Met65 is the residue to look at first on this target. It is an oily, flexible side chain on a helix, with the charged Lys62 and Lys64 close by in sequence and Phe66 right beside it. In the starting design, five binder side chains touch it: Tyr33, Thr50, Tyr52, Lys55 and Met57. Around that greasy center sit the acidic Glu13 and Asp17, the polar Gln58, the hydrophobic Leu61 and the basic Arg27.

The target is an ArsR family transcriptional regulator from the Bacillus cereus group, a family of small bacterial DNA-binding proteins. The binder is a nanobody. Everything below, structures and outcomes alike, comes from computation; nothing here has been measured at the bench.

Target sequence: MSKNFNINLDKYEQSADILSVLGNSTRLYVVHMLINKGPLNVSELWKTMELPQSTVSQHLLKLKMFKLVSWERKANEIYYRVDDPTVIKVIKTLEL

Starting nanobody: EVQLVESGGGLVQAGGSLRLSCVASGITLKNRYLAWYRQPPGNERDWVATIYRTKTMYADSVKGRFTVSRDNAKNTLYLQMNSLEPEDTATYYCWDDEANIWGQGTLVTVSS

Co-folded model of the target and the binder:
């Protein structure tokens, strides 16, 4: 009789991706600012961070892909925010 | 040493197609966050497409015309470009997020 190891890791994969994405100082800072001061547009972010716009945009694209930020258009600007209660709890636990 | 080398650029008429390749050495592309960027002559570098695992994202200007893909066996990232327009004329670069490295670029020229 053979043993079948049928471990379902799918629920861990999504959380592992979230932690991997947050495991970058710049992205962690973006998420922290959005939680405390959001919604913010890209100009507000890159000016506050004193980083090139292209660098901030690259990090925002990754945050968007993993759904760590939400966005909406207001007039001719896009505003980002963090809605996910789990992400908010994780960031608050770090006591930054 | 980690390197990314783009190829497949050239001159093509509007409406045509090209497939760009980015061959990696020193890293394995599987499960990496990879992107294509392009720099039109005299302009800043613009994001084109991103791939991570099975997820892809595209700039609005190329959505529906360009497809990013990865062949793990060949350790190669691809950009299939269809319905090319003169505005797609640029040097195309591949980029790896983890190593923060760029290829040397491959020139695409789309004539009207």
């Amino acid at each position: 009789m053979s043993k079948n190891f049928n471990i379902n890791l799918d629920k861990y994969e999504q959380s592992a991706d979230i932690l991997s994405v947050l495991g970058n100082s710049t992205r962690l800072y973006v998420v922290h600012m959005l939680i405390n001061k959001g919604p913010l547009n890209v100009s507000e972010l890159w000016k506050t961070m004193e980083l090139p716009q292209s660098t901030v945009s690259q990090h925002l694209l990754k945050l968007k892909m993993f759904k760590l930020v939400s966005w909406e258009r207001k007039a001719n600007e896009i505003y980002y925010r963090v809605d996910d209660p789990t992400v908010i709890k994780v960031i608050k636990t770090l006591e930054l | 040493e980690v390197q990314l080398v783009e190829s497949g650029g050239g001159l093509v008429q509007a409406g045509g197609s090209l497939r760009l390749s980015c061959v990696a050495s020193g890293i394995t592309l599987k499960n990496r966050y990879l992107a294509w960027y392009r720099q039109p002559p005299g302009n800043e570098r613009d994001w084109v497409a991103t791939i991570y695992r099975t997820k892809t994202m595209y700039a609005d200007s190329v959505k529906g015309r360009f497809t990013v893909s990865r062949d793990n066996a060949k350790n190669t990232l691809y950009l299939q470009m269809n319905s090319l327009e003169p505005e797609d004329t640029a040097t195309y670069y591949c980029w790896d997020d983890e190593a923060n490295i760029w290829g040397q670029g491959t020139l695409v020229t789309v004539s009207s």

Each mutant is compared with the running best, which at first is the starting design.

### Mutant 1: Y52L

This change is in CDR2. The binder's Tyr52 hydrogen-bonds to the target's Asp17 and lies against Met65 and Phe66, so it serves both the acidic and the greasy part of the site. Leucine keeps the grease but has no polar group.

The mutant is inferior by the score, and Tyr52 stays. The model doesn't place Leu52 reliably enough to read its contacts. A likely reason for the loss is that leucine can't replace the hydrogen bond to Asp17.

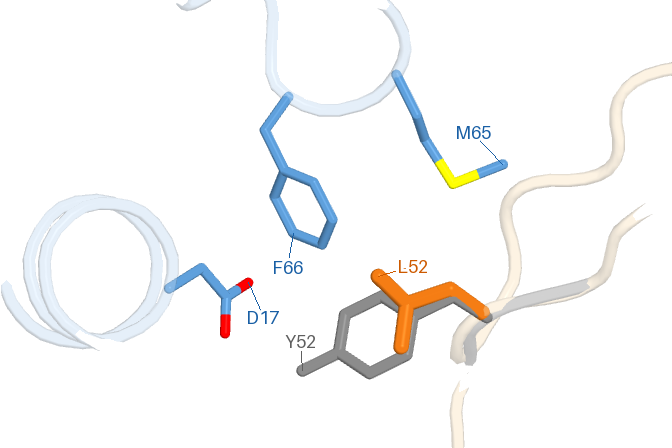
Y52L laid onto the earlier design's pose, with the old side chain gray, the new one orange and the target's Asp17, Met65 and Phe66 blue. Each close-up shows one of several predicted models, with close polar atoms joined by dashes; some don't hold up in repeat predictions, and the text doesn't count them.

### Mutant 2: R53K + K55M

Two CDR2 changes come together here. The binder's Arg53 forms salt bridges with the target's Glu13 and Asp17 and also packs against Glu13. Lys55 rests on Met65, an odd place for a charged side chain.

The pair scores above the starting design and becomes the running best, so both changes are carried forward. Lys53 keeps both salt bridges but not the packing on Glu13, while Met55 still covers Met65. Elsewhere, the binder's Tyr37 no longer packs on Gln58. Putting a hydrophobic side chain against Met65 plausibly helps, but the two changes aren't separated, so neither can claim the gain.

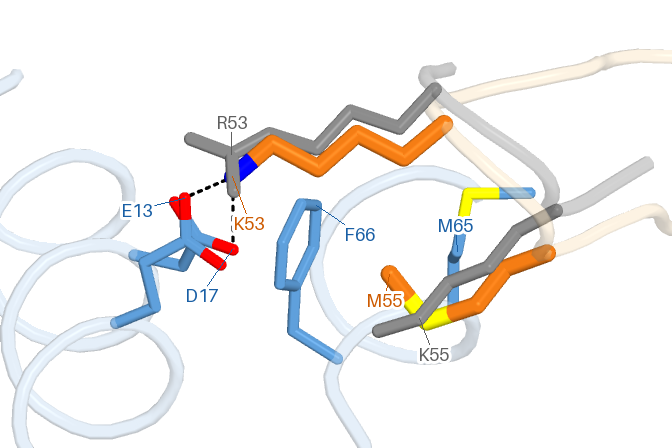
R53K + K55M, shown with the target's Glu13, Asp17, Met65 and Phe66.

### Mutant 3: I51L + Y52N

Ile51 is a CDR2 residue with no steady contact to the target. Its neighbor Tyr52 still hydrogen-bonds to Asp17 and packs on Phe66. Asparagine at 52 keeps some polarity but gives up the aromatic ring.

This double mutant is predicted to destabilize the complex by a large margin, and the running best is unchanged. Neither new side chain is placed with confidence. Losing the ring that covers Phe66 probably hurts, though with I51L present as well, the blame can't be assigned firmly.

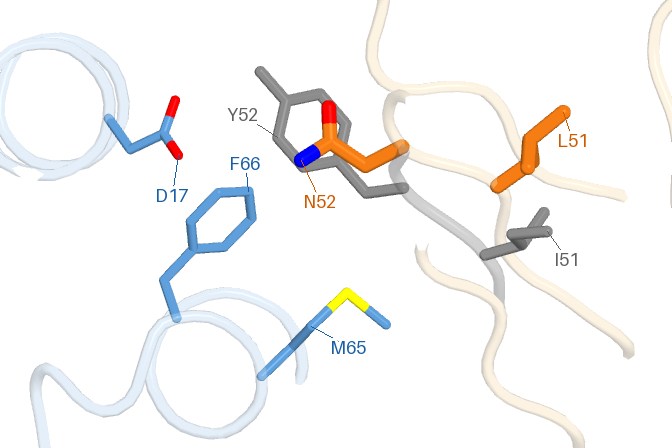
I51L + Y52N, shown with the target's Asp17, Met65 and Phe66.

### Mutant 4: M57I

Met57, near the end of CDR2, lies across three target residues: Leu61, Lys64 and Met65. Isoleucine is also hydrophobic, but it is shorter and branched close to the backbone.

The result is a large predicted loss from a single, conservative-looking change, so Met57 stays. Ile57 has no dependable modelled position, which leaves its contacts open. The shorter side chain may simply not cover all three residues the way methionine does.

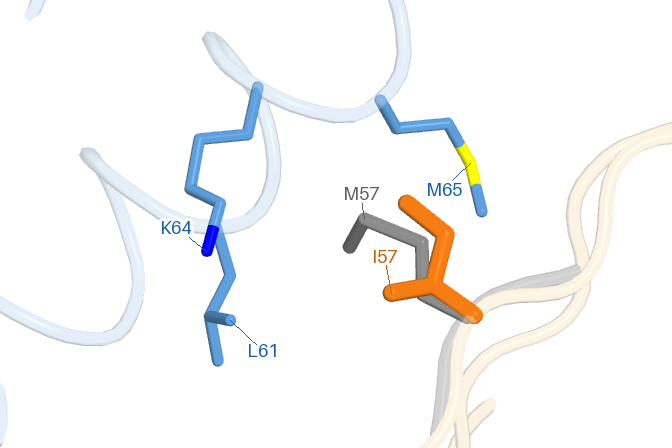
M57I laid onto the earlier design's pose, with the target's Leu61, Lys64 and Met65.

### Mutant 5: Y52V + W95F

One change is in CDR2 and the other in CDR3. Tyr52 has its hydrogen bond to Asp17 and its packing on Phe66; Trp95 packs on the target's Gln58. Valine is small and nonpolar, while phenylalanine is aromatic but smaller than tryptophan.

By the score, this mutant is inferior to the running best, which carries on as it was. Neither replacement is modelled clearly enough to list contacts. Both changes remove side-chain bulk, and valine also removes the polar group facing Asp17, but the pair doesn't show which one matters more.

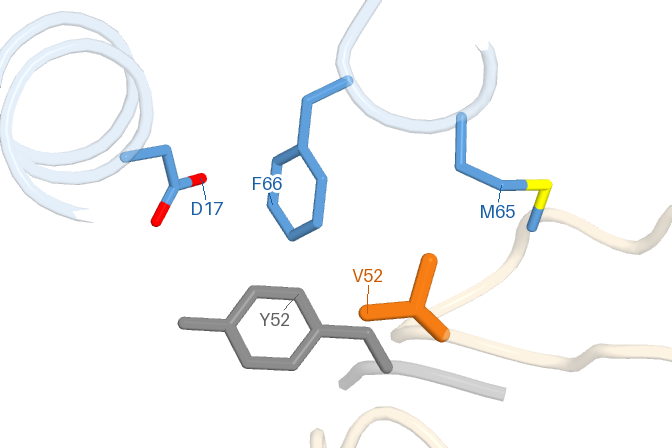
The Y52V change, shown with the target's Asp17, Met65 and Phe66.

### Mutant 6: Y52Q

Here position 52 changes alone. Tyr52 touches the same two target residues as before, Asp17 by hydrogen bond and Phe66 by packing. Glutamine is longer than asparagine and can still hydrogen-bond, but it isn't aromatic.

It scores far below the running best, and Tyr52 is kept. The modelled pose of Gln52 is too uncertain to interpret. Since glutamine is polar, polarity alone doesn't seem to be enough here; the missing aromatic surface is the likelier problem.

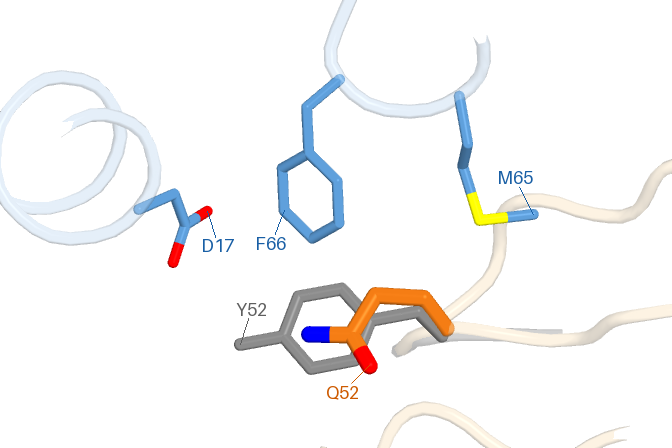
Y52Q, shown with the target's Asp17, Met65 and Phe66.

### Mutant 7: T50N

Thr50 sits at the start of CDR2 and packs on the target's Met65. Asparagine is slightly larger and more polar.

This change is predicted to stabilize the complex, so Asn50 joins the running best. Its listed contact is the same as threonine's: it packs on Met65 and nothing else. The contacts therefore don't explain the gain, and it is safer to leave the reason open.

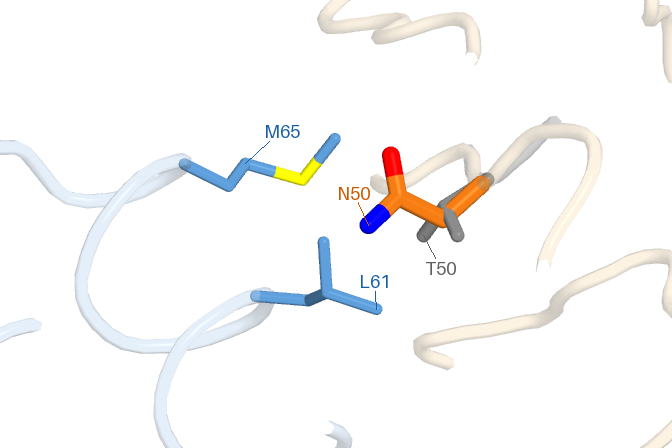
T50N, shown with the target's Leu61 and Met65.

### Mutant 8: T56R

Thr56 is a CDR2 residue at the edge of the interface, with only a marginal contact to Met65. Arginine brings much more length and a positive charge.

The score hardly moves, and the running best keeps Thr56. Arg56 makes no more of Met65 than threonine does. Two contacts appear elsewhere, with the binder's Tyr33 packing on Phe66 and its Tyr37 hydrogen-bonding to Gln58, yet they bring no visible benefit. The new side chain itself probably adds little because it finds no real partner.

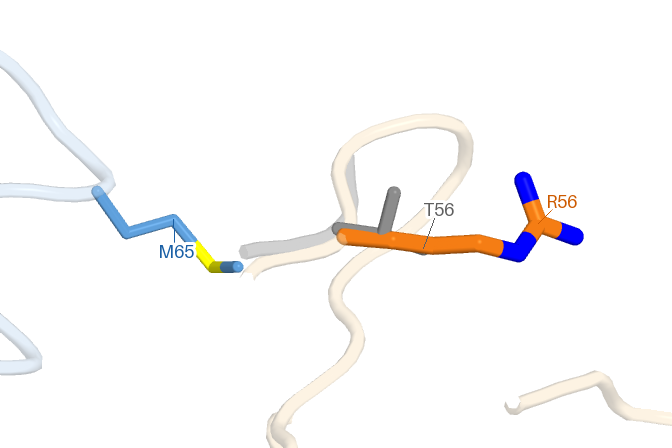
T56R, shown with the target's Met65.

### Mutant 9: M55L + M57I

This mutant changes both CDR2 methionines. Met55 packs on the target's Met65 and Phe66, and Met57 on Leu61, Lys64 and Met65. Both replacements are hydrophobic but less extended.

The predicted loss is large, and both methionines remain. Leu55 holds on to Met65 and Phe66, while Ile57 keeps Lys64 and Met65 but drops Leu61. Tyr37 gains a hydrogen bond to Gln58, which doesn't rescue the score. The lost Leu61 contact fits the idea that isoleucine is too short at 57, as M57I alone also suggests, but the share due to M55L remains unknown.

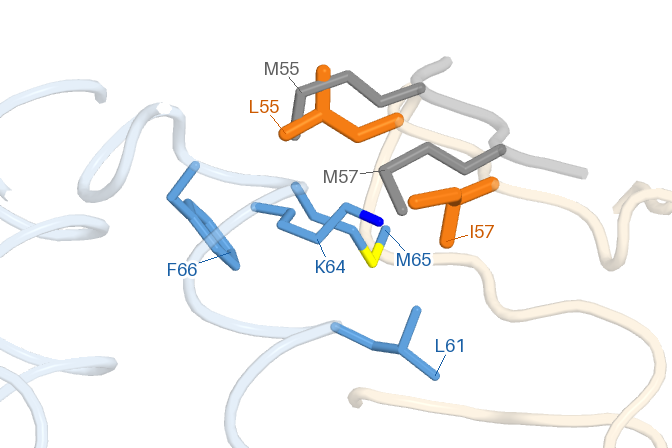
M55L + M57I, shown with the target's Leu61, Lys64, Met65 and Phe66.

### Mutant 10: Y52K

Position 52 again. Tyr52 now packs on Asp17 as well as hydrogen-bonding to it, and still covers Phe66. On paper, a lysine could offer Asp17 an opposite charge.

The mutant is far inferior by the score, so the running best still has Tyr52. No trustworthy position emerges for Lys52, and whether it pairs with Asp17 can't be said. A possible charge attraction evidently doesn't make up for the loss of tyrosine, perhaps because lysine offers no aromatic face to Phe66.

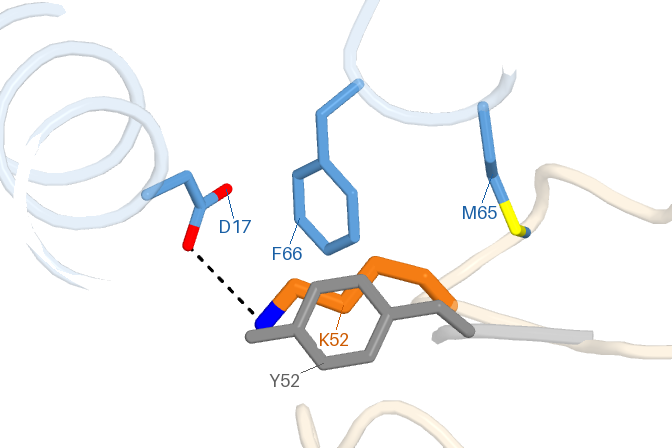
Y52K, shown with the target's Asp17, Met65 and Phe66.

### Mutant 11: I51T

Ile51 changes alone this time. It only grazes the target's Met65. Threonine is smaller and more polar.

The two designs score about level, and Ile51 is retained. Thr51 has the same slight contact with Met65, while Tyr33 picks up packing on Phe66. With so little of this side chain at the interface, a neutral result is unsurprising.

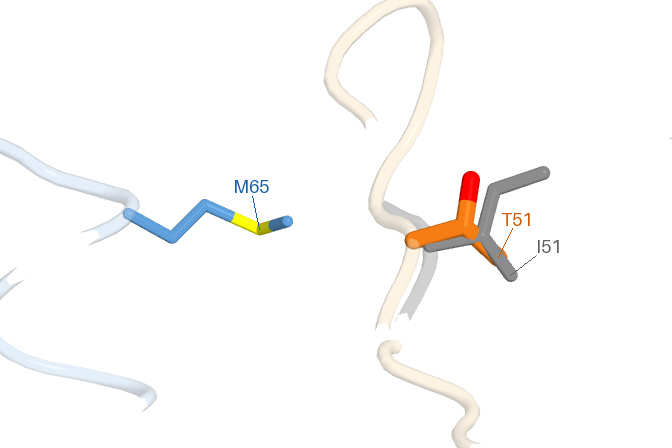
I51T, shown with the target's Met65.

### Mutant 12: N31D

Asn31 is in CDR1 and makes no steady contact with the target. Aspartate is almost the same size but carries a negative charge.

No meaningful change is predicted, and the running best keeps Asn31. Asp31 is just as far from the action. The binder's Tyr33 does lose its hydrogen bond to the backbone of the target's Lys62, but the score doesn't register it. The added charge probably sits too far from the target to matter much.

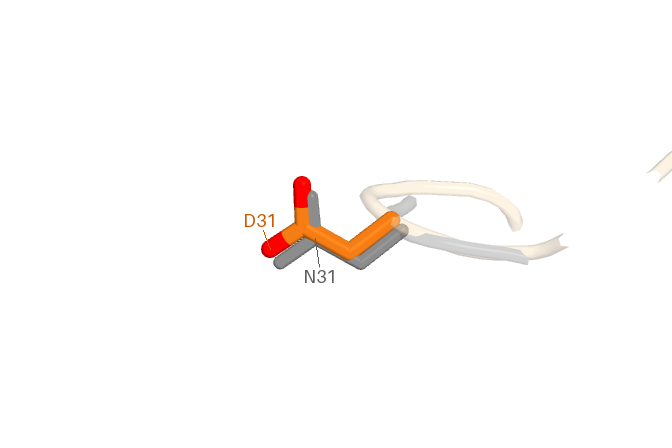
N31D, with no target residue close enough to be drawn.

### Mutant 13: D97E

Asp97, in CDR3, forms a salt bridge with the target's Lys62. Glutamate carries the same charge on a side chain one carbon longer.

This mutant scores above the running best and replaces it, so Glu97 is carried forward. It keeps the salt bridge with Lys62, packs against that residue and adds a second salt bridge, to Arg27. The likely reason is reach: the same charge now serves two basic partners. The binder's Lys53 loses its salt bridge with Glu13, without canceling the predicted gain.

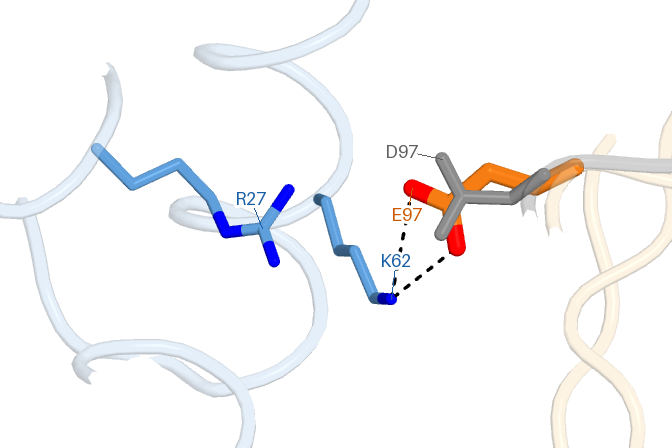
D97E, shown with the target's Arg27 and Lys62.

### Mutant 14: T56S

Thr56 still has only a fleeting contact with Met65. Serine keeps the hydroxyl and drops a methyl group.

The outcome is a tie by the score, and threonine stays. Ser56 touches Met65 as lightly as before. Lys53 regains its salt bridge with Glu13, again with no clear effect. A small trim at a position that contributes so little contact would be expected to pass almost unnoticed.

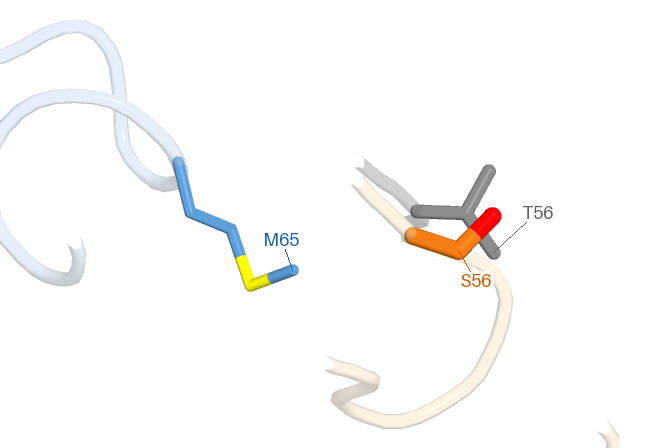
T56S, shown with the target's Met65.

### Mutant 15: Y52V

Valine returns at position 52, now without a partner change. Tyr52 hydrogen-bonds to Asp17 and packs on both Asp17 and Phe66.

Alone, the change is predicted to destabilize the complex strongly, and Tyr52 remains in the running best. This time the new residue can be read: Val52 packs on Met65 and Phe66 but has no contact with Asp17. Tyr33 gains a hydrogen bond to Gln58, which is no remedy. Greasy contact alone seems insufficient here, likely because valine has nothing polar to offer Asp17.

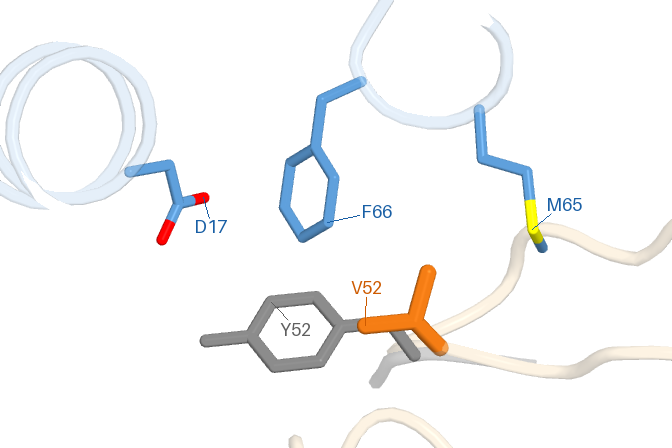
Y52V, shown with the target's Asp17, Met65 and Phe66.

### Mutant 16: N50Y + W95S

The last mutant pairs a larger side chain in CDR2 with a much smaller one in CDR3. Asn50 packs on Met65, and Trp95 packs on Gln58.

It falls far below the running best. Tyr50 reaches both Lys62 and Met65, but Ser95 has no steady contact. The surroundings shift too: Tyr33 leaves Lys62 and Met65 for Phe66 and a hydrogen bond to Ser20, Lys53 regains Glu13, and Glu97 loses Arg27. Serine is too small to replace tryptophan's broad surface, which may explain part of the loss, but the two changes aren't separated.

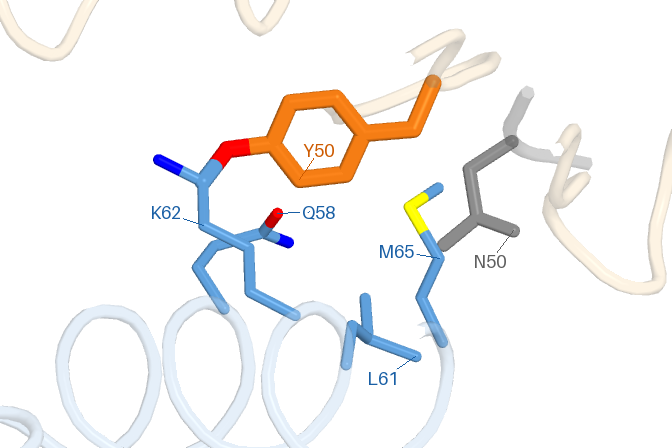
The N50Y change, shown with the target's Gln58, Leu61, Lys62 and Met65.

### The overall best

The best design is the running best set by D97E. It differs from the start by T50N, R53K, K55M and D97E, and it is far superior by the score. Confidence in its modelled interface is only moderate.

Final nanobody: EVQLVESGGGLVQAGGSLRLSCVASGITLKNRYLAWYRQPPGNERDWVANIYKTMTMYADSVKGRFTVSRDNAKNTLYLQMNSLEPEDTATYYCWDEEANIWGQGTLVTVSS

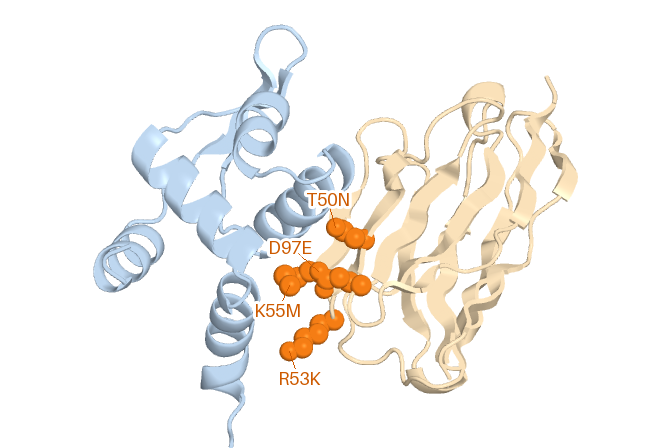
The whole final complex, target pale blue and binder pale orange, with the side chains that differ from the start as orange spheres.

### What this target wants from a binder

The predictions favor a greasy center with charges matched around it. Position 52 is the clearest case. It wants tyrosine, which combines an aromatic ring for Phe66 with a hydrogen bond to Asp17. Leucine, glutamine, lysine and valine all lose when tried alone, so neither grease, polarity nor positive charge is enough by itself. Phenylalanine is untested, which leaves the hydroxyl's own share unknown.

Position 57 wants a long, flexible hydrophobic side chain across Leu61, Lys64 and Met65; methionine does this, and isoleucine is best avoided. Methionine at 55 suits Met65 and Phe66, but its benefit is less certain because it arrives together with R53K. Lysine at 53 keeps a positive charge facing Asp17, and sometimes Glu13. At 50, asparagine is favored over threonine for reasons the contacts don't show.

On the basic side, position 97 wants a negative charge with reach: glutamate engages both Arg27 and Lys62. Tryptophan at 95 covers Gln58 and looks worth keeping, though it is only ever changed alongside another residue. Tyr33, Trp47 and Asp60 also contact the target in the final model, at Lys62 and Met65, Leu61, and Arg73 respectively, but none of them is tested.

Positions 31, 51 and 56 have little or no contact, and their single changes are neutral, so they offer freedom rather than predicted gains. Above all, avoid trading Tyr52 or Met57 for something merely similar, and don't count a new contact elsewhere as an improvement until the score agrees.